A tryptophan in a loop of the target offers a binder a broad aromatic face and a polar ring nitrogen, close to the start of a helix. The target is an AlpA family transcriptional regulator from the Rhizobium/Agrobacterium group, possibly a single domain of it, and the binder is an antibody Fv with a heavy chain (HC) and a light chain (LC), each numbered sequentially. Every structure and binding effect described here is computed, and none is measured.

Target sequence: MIFNDPVGFYTAREVCRITTLSRRSLYRYLDKGRFPYPVEFSKRRKVWWIPDVHQWIRDQLGKPRR

Starting design: VH: QVQLVQSGPEVKKPGASVKVSCKASGYTLTNSVISWVRQAPGQGLEWLGWIVFDYGTTNYAQKFQGRVTMTTDTSTSTASMELRSLRSDDTAVYYCARIIVFEAETPIPEETIALDPWGQGTLVTVSS VL: DIQMTQSPVSLSASVGDRVTITCRASQSISKYLNWYQQKPGRAPKLLIYYASNLHTGGPSRFSGRGSETEFSLTISSLQPEDFATYYCQQVNSPRLTFGQGTKLEIK

The two are predicted to dock like this:
Amino acid sequence: MIFNDPVGFYTAREVCRITTLSRRSLYRYLDKGRFPYPVEFSKRRKVWWIPDVHQWIRDQLGKPRR
Amino acid sequence: QVQLVQSGPEVKKPGASVKVSCKASGYTLTNSVISWVRQAPGQGLEWLGWIVFDYGTTNYAQKFQGRVTMTTDTSTSTASMELRSLRSDDTAVYYCARIIVFEAETPIPEETIALDPWGQGTLVTVSS
Amino acid sequence: DIQMTQSPVSLSASVGDRVTITCRASQSISKYLNWYQQKPGRAPKLLIYYASNLHTGGPSRFSGRGSETEFSLTISSLQPEDFATYYCQQVNSPRLTFGQGTKLEIK
């Protein structure tokens, strides 16, 4: 069984690396609908379209601070 | 040097199905995502969908949902698309193309997507 | 899905002319826009990615610019081999879409 990272997508590991989210925070944001929806390759394999992740990062930078 | 080689031209009658194949020359499609795009005579490019080669996961354009099936065969490094219930307006050249990632120079690493390379195209003619 | 609208649909120009082709997105796509060149009877070829990056081997007379919803492709001094159809493509969404194309013809 080979678990490869398909070109064009980020794994949860890559998402955490570039967003600086912990895995716990990533899945919390997903559960709350505050992160882009993944493509599910299998029950245990979620990946994200690369532009979706970068758009999310930009949206966070644009949010008002209080 | 990677090349995508597609199957030969097809002539079909309305109501039939067609299957177009796409194989990498001198390269495996491991980790690849293959996109399919068609072009009717004198018309523009129309995306049909993509398939993740290793997992078989697909994303189809809404217009083709229900009529298109994309598959892969890892043993032969081949991606295929089948279009069913053909109509005369399905006459087109069908292309496969590989999704590729390019790196952008930013303070936060950013990558982008394009289609490169493209197969040579497969003419499918649907006529009575 | 994100609609991409190119302008003009066709254009006649002479060798040596400066040519600009535009592409508009129905919603913001940041810089996730590519340009492809297609000559008759040939597959499309990647020309520009990420709005402004010239793909390896592309002639330096081609440049791209834009962000969000408005983009353009410029050819600074048109050569005989540049007569082709040009397509923009967004990749902001995994449901990819192309502009309708701009055919560039010799005058």
């Amino acid at each position: 069984m080979i678990f490869n990272d398909p070109v064009g997508f980020y794994t949860a590991r890559e998402v955490c690396r570039i967003t600086t989210l912990s895995r716990r925070s990533l899945y919390r944001y997903l559960d709350k609908g505050r992160f882009p929806y993944p493509v599910e390759f299998s029950k245990r394999r979620k990946v994200w379209w690369i532009p979706d992740v970068h758009q999310w990062i930009r949206d966070q930078l644009g949010k008002p601070r209080r | 040097q990677v090349q995508l080689v597609q199957s030969g031209p097809e002539v079909k009658k309305p109501g039939a199905s067609v299957k177009v194949s796409c194989k990498a020359s001198g390269y495996t499609l491991t980790n690849s995502v293959i996109s399919w795009v068609r072009q009717a005579p004198g018309q523009g490019l129309e995306w049909l969908g993509w398939i993740v080669f290793d997992y078989g996961t697909t994303n189809y354009a809404q217009k083709f949902q229900g009529r298109v099936t994309m598959t892969t065969d890892t043993s032969t490094s081949t991606a295929s698309m089948e279009l069913r219930s053909l109509r005369s307006d399905d006459t087109a050249v069908y292309y496969c193309a590989r999704i590729i990632v390019f790196e952008a120079e930013t303070p936060i690493p950013e990558e982008t997507i394009a289609l490169d390379p493209w197969g040579q195209g497969t003419l499918v003619t649907v006529s009575s | 899905d994100i609609q991409m609208t190119q302008s003009p649909v066709s254009l006649s120009a002479s060798v040596g002319d400066r040519v600009t082709i535009t592409c508009r997105a129905s919603q913001s796509i940041s810089k996730y826009l590519n340009w492809y060149q297609q000559k008759p009877g040939r597959a499309p070829k990647l020309l520009i990615y990420y709005a402004s990056n010239l793909h390896t081997g592309g002639p330096s007379r081609f440049s791209g610019r834009g962000s969000e919803t408005e983009f353009s492709l410029t050819i600074s001094s048109l050569q005989p081999e540049d007569f082709a159809t040009y397509y923009c493509q967004q990749v902001n969404s995994p449901r990819l879409t192309f502009g309708q194309g701009t055919k560039l013809e010799i005058k």

In the starting model that tryptophan, target Trp49, lies among HC Ile99, HC Ile113, LC Pro94 and LC Leu96, and hydrogen-bonds to the backbone of LC Val91 and LC Asn92. CDR-H2 covers target Pro6, Phe9, Phe41 and Arg45, while CDR-H3 reaches the target helix bearing Ile50, Pro51, His54 and Arg58. Each round alters the incumbent, the best design so far, and is compared with it.

Round 1 combines HC Asn31 to Ser, HC Ile113 to Leu and LC Ser93 to Asp. According to the structural model, these substitutions leave binding about the same. HC Ser31 still lies against target Asn4 and keeps the hydrogen bond to target Val7, which involves only backbone atoms. HC Leu113 retains target Gly8, Trp49 and Pro51 but loses Ile50, and LC Asp93 only grazes Trp49, as the serine does. The starting design remains the incumbent.

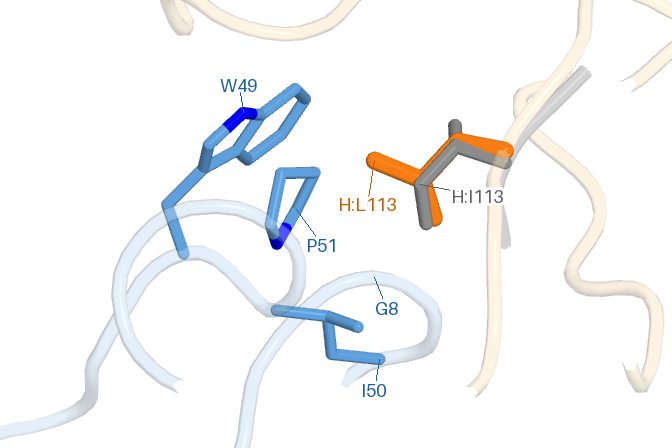
HC Ile113 to Leu beside target Gly8, Trp49, Ile50 and Pro51, with the old side chain gray, the new one orange and the target's residues blue. Here and below, any dashes link polar atoms that lie close in one sampled model; a bond that most other predictions lack is treated as absent in the text.

Round 2 makes HC Tyr55 to Leu, LC Ser93 to His and LC Leu96 to Val. In a phrase, the prediction is much worse. HC Tyr55 rests on target Phe41 and Arg45 and hydrogen-bonds to the arginine, a bond leucine's side chain cannot make, while valine shortens an LC contact with target Trp49. The variant cannot be placed reliably, and no single substitution can be blamed.

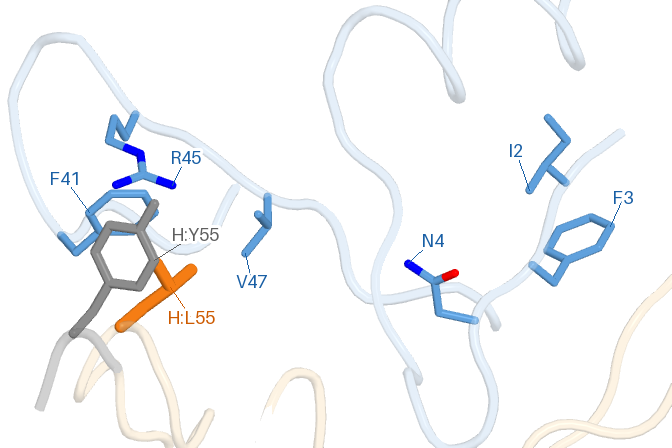
HC Tyr55 to Leu, with target Phe3, Phe41 and Arg45.

In round 3, with HC Tyr55 to Asp alone, predicted binding goes down. Aspartate might be expected to pair with target Arg45, but the model finds no dependable arrangement. Its charge probably cannot replace an aromatic ring lying against both Phe41 and the arginine.

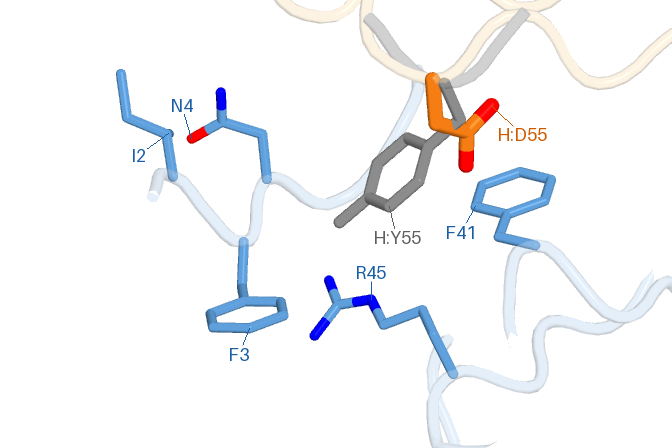
HC Tyr55 to Asp, overlaid on the earlier design's pose, with target Phe41 and Arg45.

Round 4 tests LC Pro94 to Lys, which, according to the model, leaves binding essentially unaffected. The longer side chain keeps target Trp49 and also reaches Val39 on a strand, while the backbone hydrogen bond from HC Glu111 to target His54 disappears. Gain and loss may cancel, and the incumbent stays.

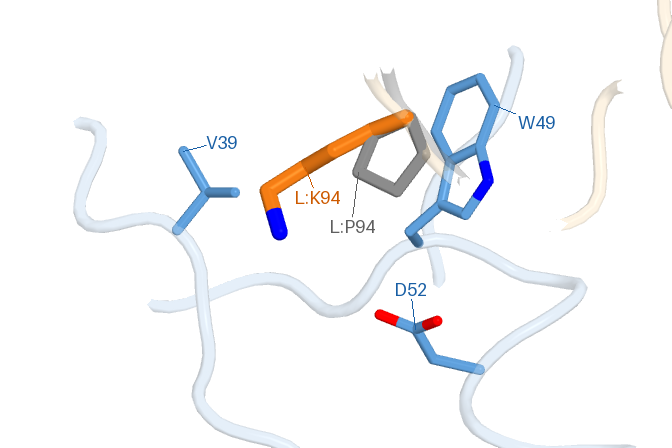
LC Pro94 to Lys, with target Val39, Trp49 and Asp52.

For round 5, LC Leu96 to Asn, the predicted verdict in a word is worse. Leucine supplies a nonpolar surface to target Trp49, and with asparagine the binder's position becomes uncertain. An amide of similar size would have to give up water to sit against the ring, probably with little in return.

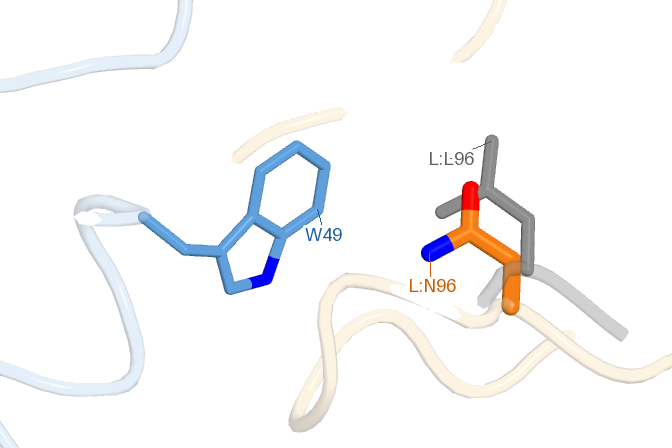
LC Leu96 to Asn, with target Trp49.

Round 6 brings HC Ile99 to Tyr, HC Ile108 to Thr and LC Leu96 to Arg, and expected binding falls sharply. HC Ile108 has no persistent target contact, but the other two original residues lie against target Trp49. A larger ring and a long charged side chain may crowd the tryptophan, although the model is too uncertain to show this and the effects cannot be separated.

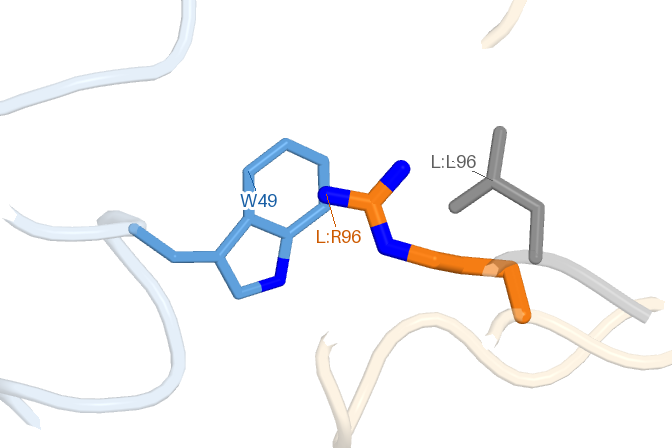
LC Leu96 to Arg, overlaid on the earlier design's pose, with target Trp49.

Round 7 changes HC Ile113 to Trp, and the structural model indicates a large decrease in binding. The isoleucine fits among target Gly8, Trp49, Ile50 and Pro51, whereas the variant has no trustworthy placement. Since leucine is tolerated here in round 1, the likely difficulty is the bulk of the indole.

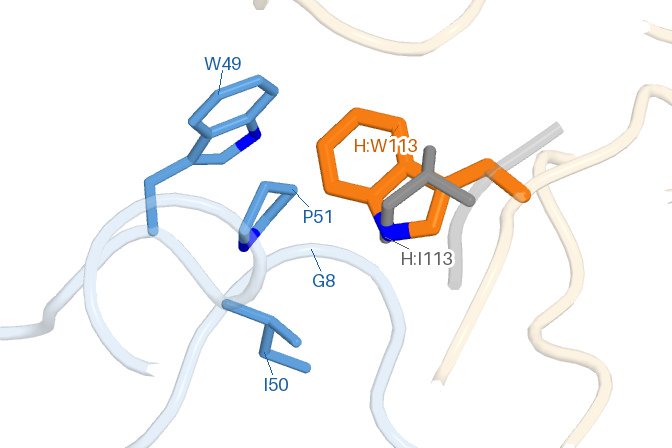
HC Ile113 to Trp, with target Gly8, Trp49, Ile50 and Pro51.

Round 8, HC Glu111 to Tyr, is summed up by the prediction as far worse. The glutamate engages target His54 through its backbone, which tyrosine could in principle do too, yet no settled complex emerges. The contacts do not explain this, though the large ring may fit poorly beside the helix.

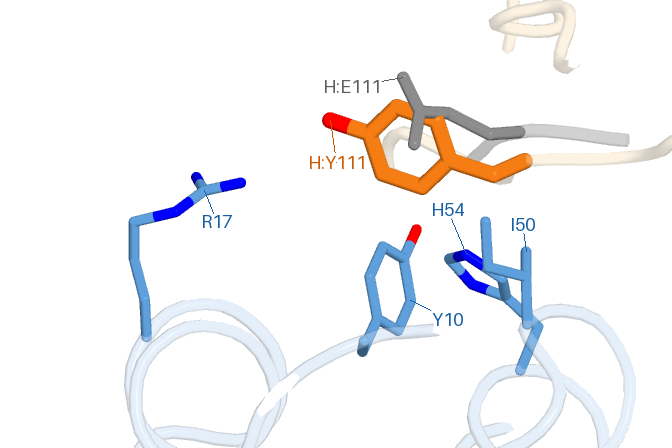
HC Glu111 to Tyr, overlaid on the earlier design's pose, with target Tyr10, Ile50 and His54.

In round 9, with HC Trp50 to Arg, LC Asn92 to Arg and LC Pro94 to Met, computed binding drops steeply. The original residues respectively cover target Phe9, hydrogen-bond to Trp49 through the backbone, and lie against Trp49. The variant's contacts cannot be read reliably. Exchanging an aromatic partner of Phe9 for a charge is a plausible cost, but this round isolates nothing.

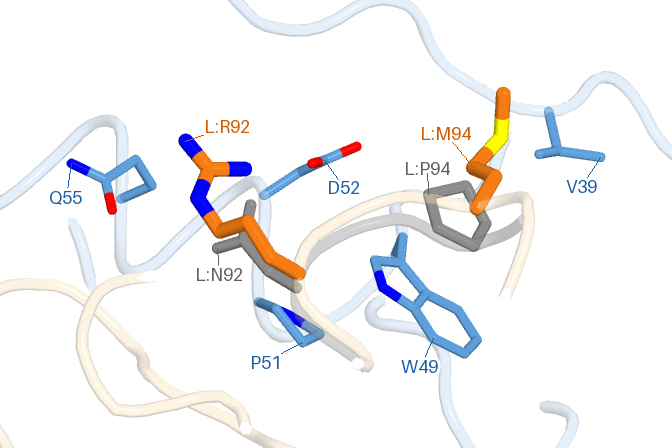
LC Asn92 to Arg and LC Pro94 to Met, overlaid on the earlier design's pose, with target Val39, Trp49 and Asp52.

Round 10 introduces LC Ser93 to Trp, which the model says greatly decreases binding. The serine only brushes target Trp49, and the larger residue leaves the docking unresolved. Its neighbors LC Val91 and LC Asn92 hydrogen-bond to that tryptophan, so added bulk may disturb the loop that holds them.

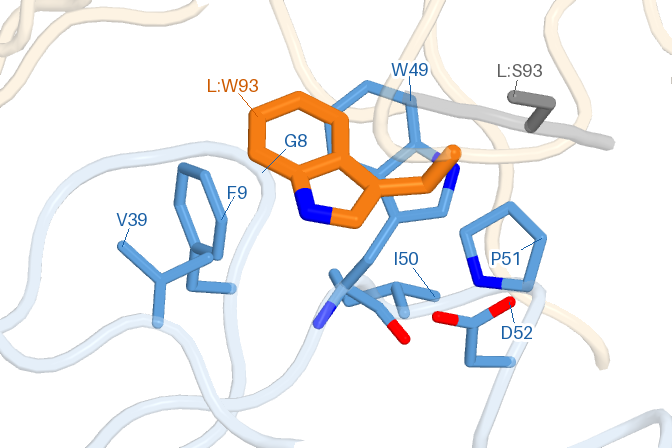
LC Ser93 to Trp, overlaid on the earlier design's pose, with target Val39, Trp49 and Pro51.

The short assessment of round 11, HC Val101 to Tyr, is much worse predicted binding. Valine nestles against target Val7 and Ile50, and with tyrosine the model no longer settles on a complex. The space beside these residues probably cannot take a long, rigid aromatic side chain.

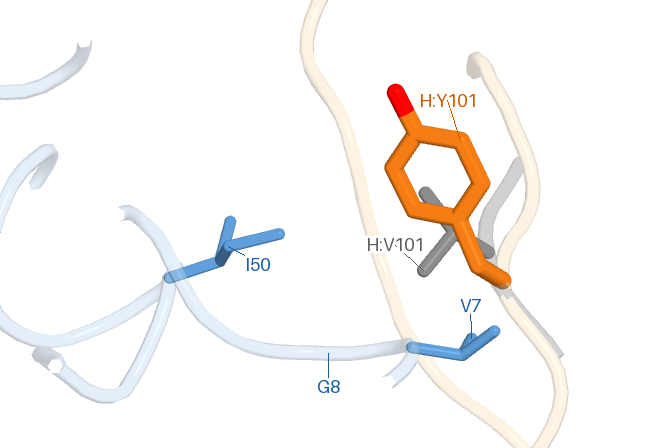
HC Val101 to Tyr, with target Val7, Gly8 and Ile50.

With LC Ser93 to Val in round 12, modelled binding declines and the binder's placement is in doubt. The serine's faint contact with target Trp49 hardly accounts for this. Given that aspartate is tolerated in round 1 and tryptophan fares badly alone, the loop may prefer a small polar residue here.

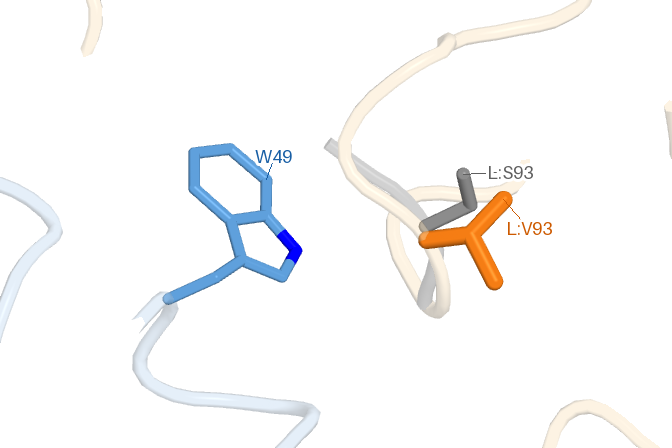
LC Ser93 to Val, with target Trp49.

Round 13 takes LC Pro94 to Met by itself, and according to the structural model it increases binding. Methionine keeps target Trp49 and extends to Val39. Lysine reaches the same pair without benefit, which suggests that this nonpolar patch rewards length when it comes without a charge. The loss in round 9 therefore probably arises from one or both arginines. This design becomes the incumbent.

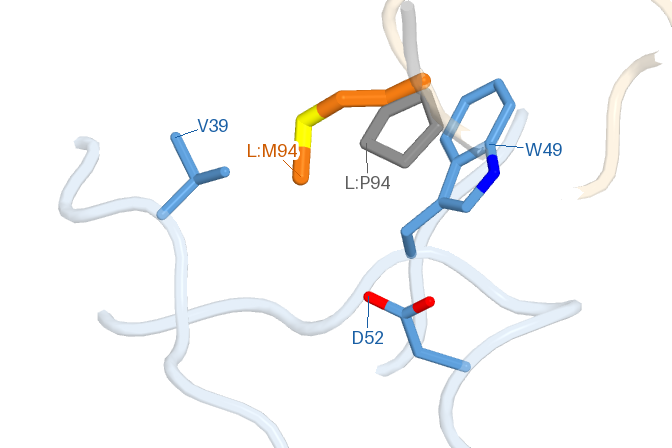
LC Pro94 to Met, with target Val39, Trp49 and Asp52.

Round 14 is HC Pro109 to Gly, and the prediction, put briefly, is far worse. The proline scarcely meets target His54, so lost contact explains little, yet the variant has no well-defined position. Glycine may loosen the stretch of CDR-H3 that presents HC Glu110 to the target helix.

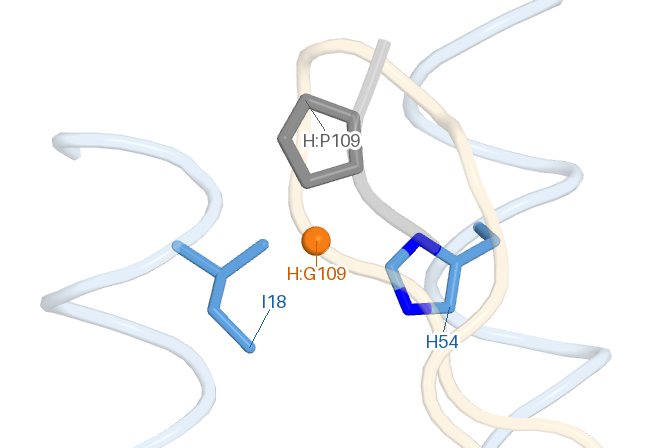
HC Pro109 to Gly, overlaid on the earlier design's pose, with target Ile18 and His54.

In round 15, under LC Tyr32 to His, binding is predicted to go down. Both rings rest on target Pro51, so the contacts alone do not account for the difference. Proline stacks well on aromatic faces, and the smaller, more polar imidazole may be the poorer partner.

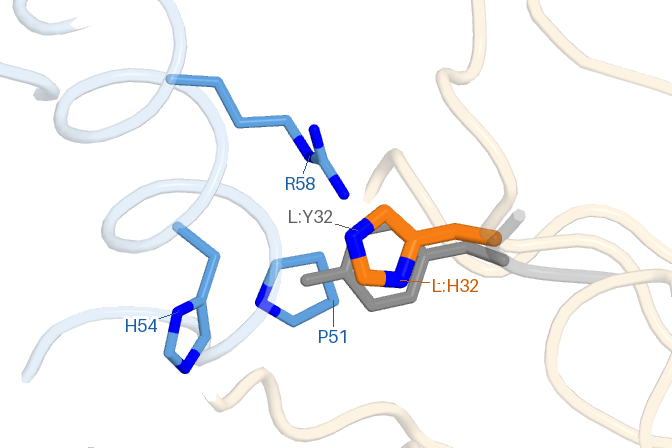
LC Tyr32 to His, with target Pro51, His54 and Arg58.

Round 16 joins HC Glu110 to Asp, LC Tyr50 to Asp and LC Met94 to Val. The model has them decreasing binding severely, with no credible arrangement of the complex. HC Glu110 lies against target His54 and forms a salt bridge with Arg58, which LC Tyr50 only skims. A shorter acid may miss the arginine, and valine may fall short of target Val39, but the individual costs are unknown.

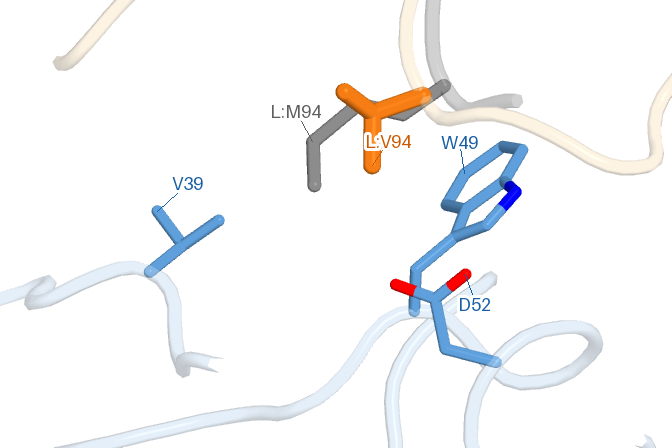
LC Met94 to Val, overlaid on the earlier design's pose, with target Val39, Trp49 and Asp52.

Round 17, HC Glu111 to Pro, can be summed up as far better in predicted binding. In the current incumbent the glutamate hydrogen-bonds to target Tyr10, and proline trades that bond for close contact with Ile50 and His54. Its compact ring appears to suit a helix surface where tyrosine fares badly, and it may also stiffen CDR-H3. The substitution is carried forward.

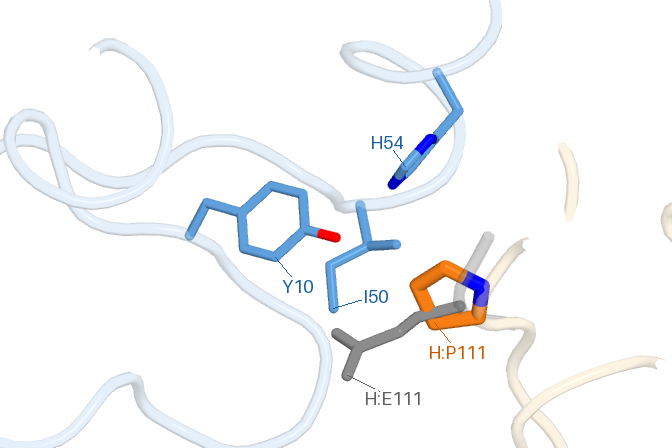
HC Glu111 to Pro, with target Tyr10, Ile50 and His54.

In round 18, with HC Ile99 to Leu, HC Val101 to Gln and HC Thr112 to Ser, expected binding goes up. HC Leu99 stays against target Trp49, and HC position 112 has no lasting contact before or after. HC Gln101 exchanges valine's contact with target Val7 for a hydrogen bond to the backbone of Gly8, while HC Val33 loses touch with target Phe9. A slender, flexible amide may fit where tyrosine does not, but the gain belongs to the substitutions jointly, and all are kept.

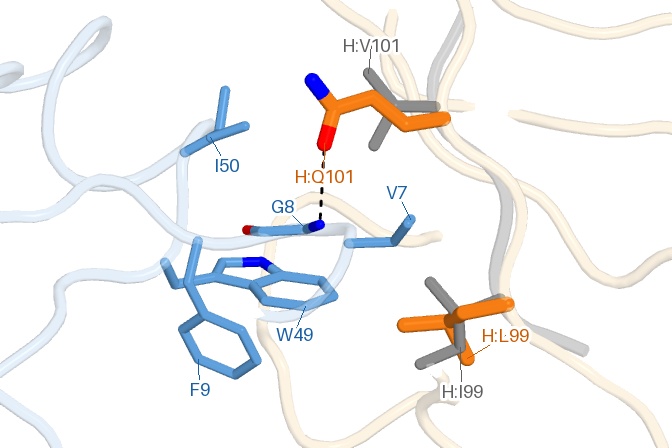
HC Val101 to Gln and HC Ile99 to Leu, with target Val7, Gly8 and Trp49.

The best design overall thus carries LC Met94 together with HC Leu99, Gln101, Pro111 and Ser112. It is predicted to bind far better than the starting design, and its modelled interface is well defined.

Final design: VH: QVQLVQSGPEVKKPGASVKVSCKASGYTLTNSVISWVRQAPGQGLEWLGWIVFDYGTTNYAQKFQGRVTMTTDTSTSTASMELRSLRSDDTAVYYCARLIQFEAETPIPEPSIALDPWGQGTLVTVSS VL: DIQMTQSPVSLSASVGDRVTITCRASQSISKYLNWYQQKPGRAPKLLIYYASNLHTGGPSRFSGRGSETEFSLTISSLQPEDFATYYCQQVNSMRLTFGQGTKLEIK

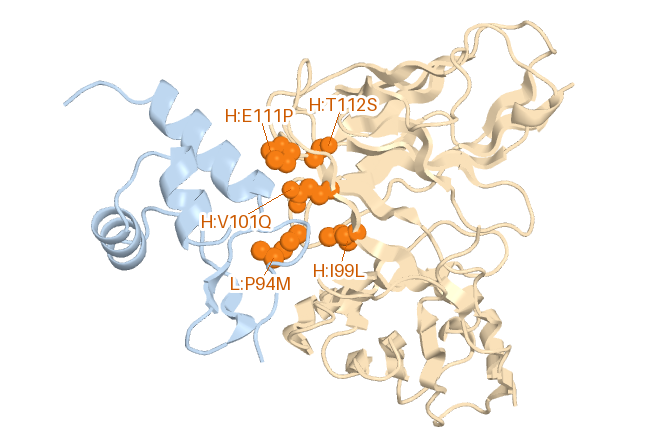
The whole final complex, with the target pale blue, the binder pale orange and the side chains that differ from the start as orange spheres.

The predictions favor a binder that surrounds target Trp49 with medium-sized nonpolar side chains: leucine or isoleucine at HC 99 and HC 113, leucine at LC 96, and methionine at LC 94 to reach target Val39. The backbone of LC 91 and LC 92 supplies the hydrogen bonds, with a small polar residue preferred at LC 93. Along the target helix, the models favor tyrosine at LC 32 against Pro51, proline at HC 111 against Ile50 and His54, glutamate at HC 110 for Arg58, and the retained proline at HC 109. Elsewhere they keep tyrosine at HC 55 over target Phe41 and Arg45, tryptophan at HC 50 on Phe9, and the backbone bond from HC 31 to Val7. Glutamine at HC 101 suits the backbone of target Gly8, though it is never tested alone.

The predictions disfavor large aromatic side chains at HC 101, HC 111, HC 113 and LC 93, a polar replacement for LC Leu96, glycine at HC 109, and the loss of tyrosine at HC 55 or LC 32. Even positions that hardly meet the target call for care, probably because they shape the loops that do.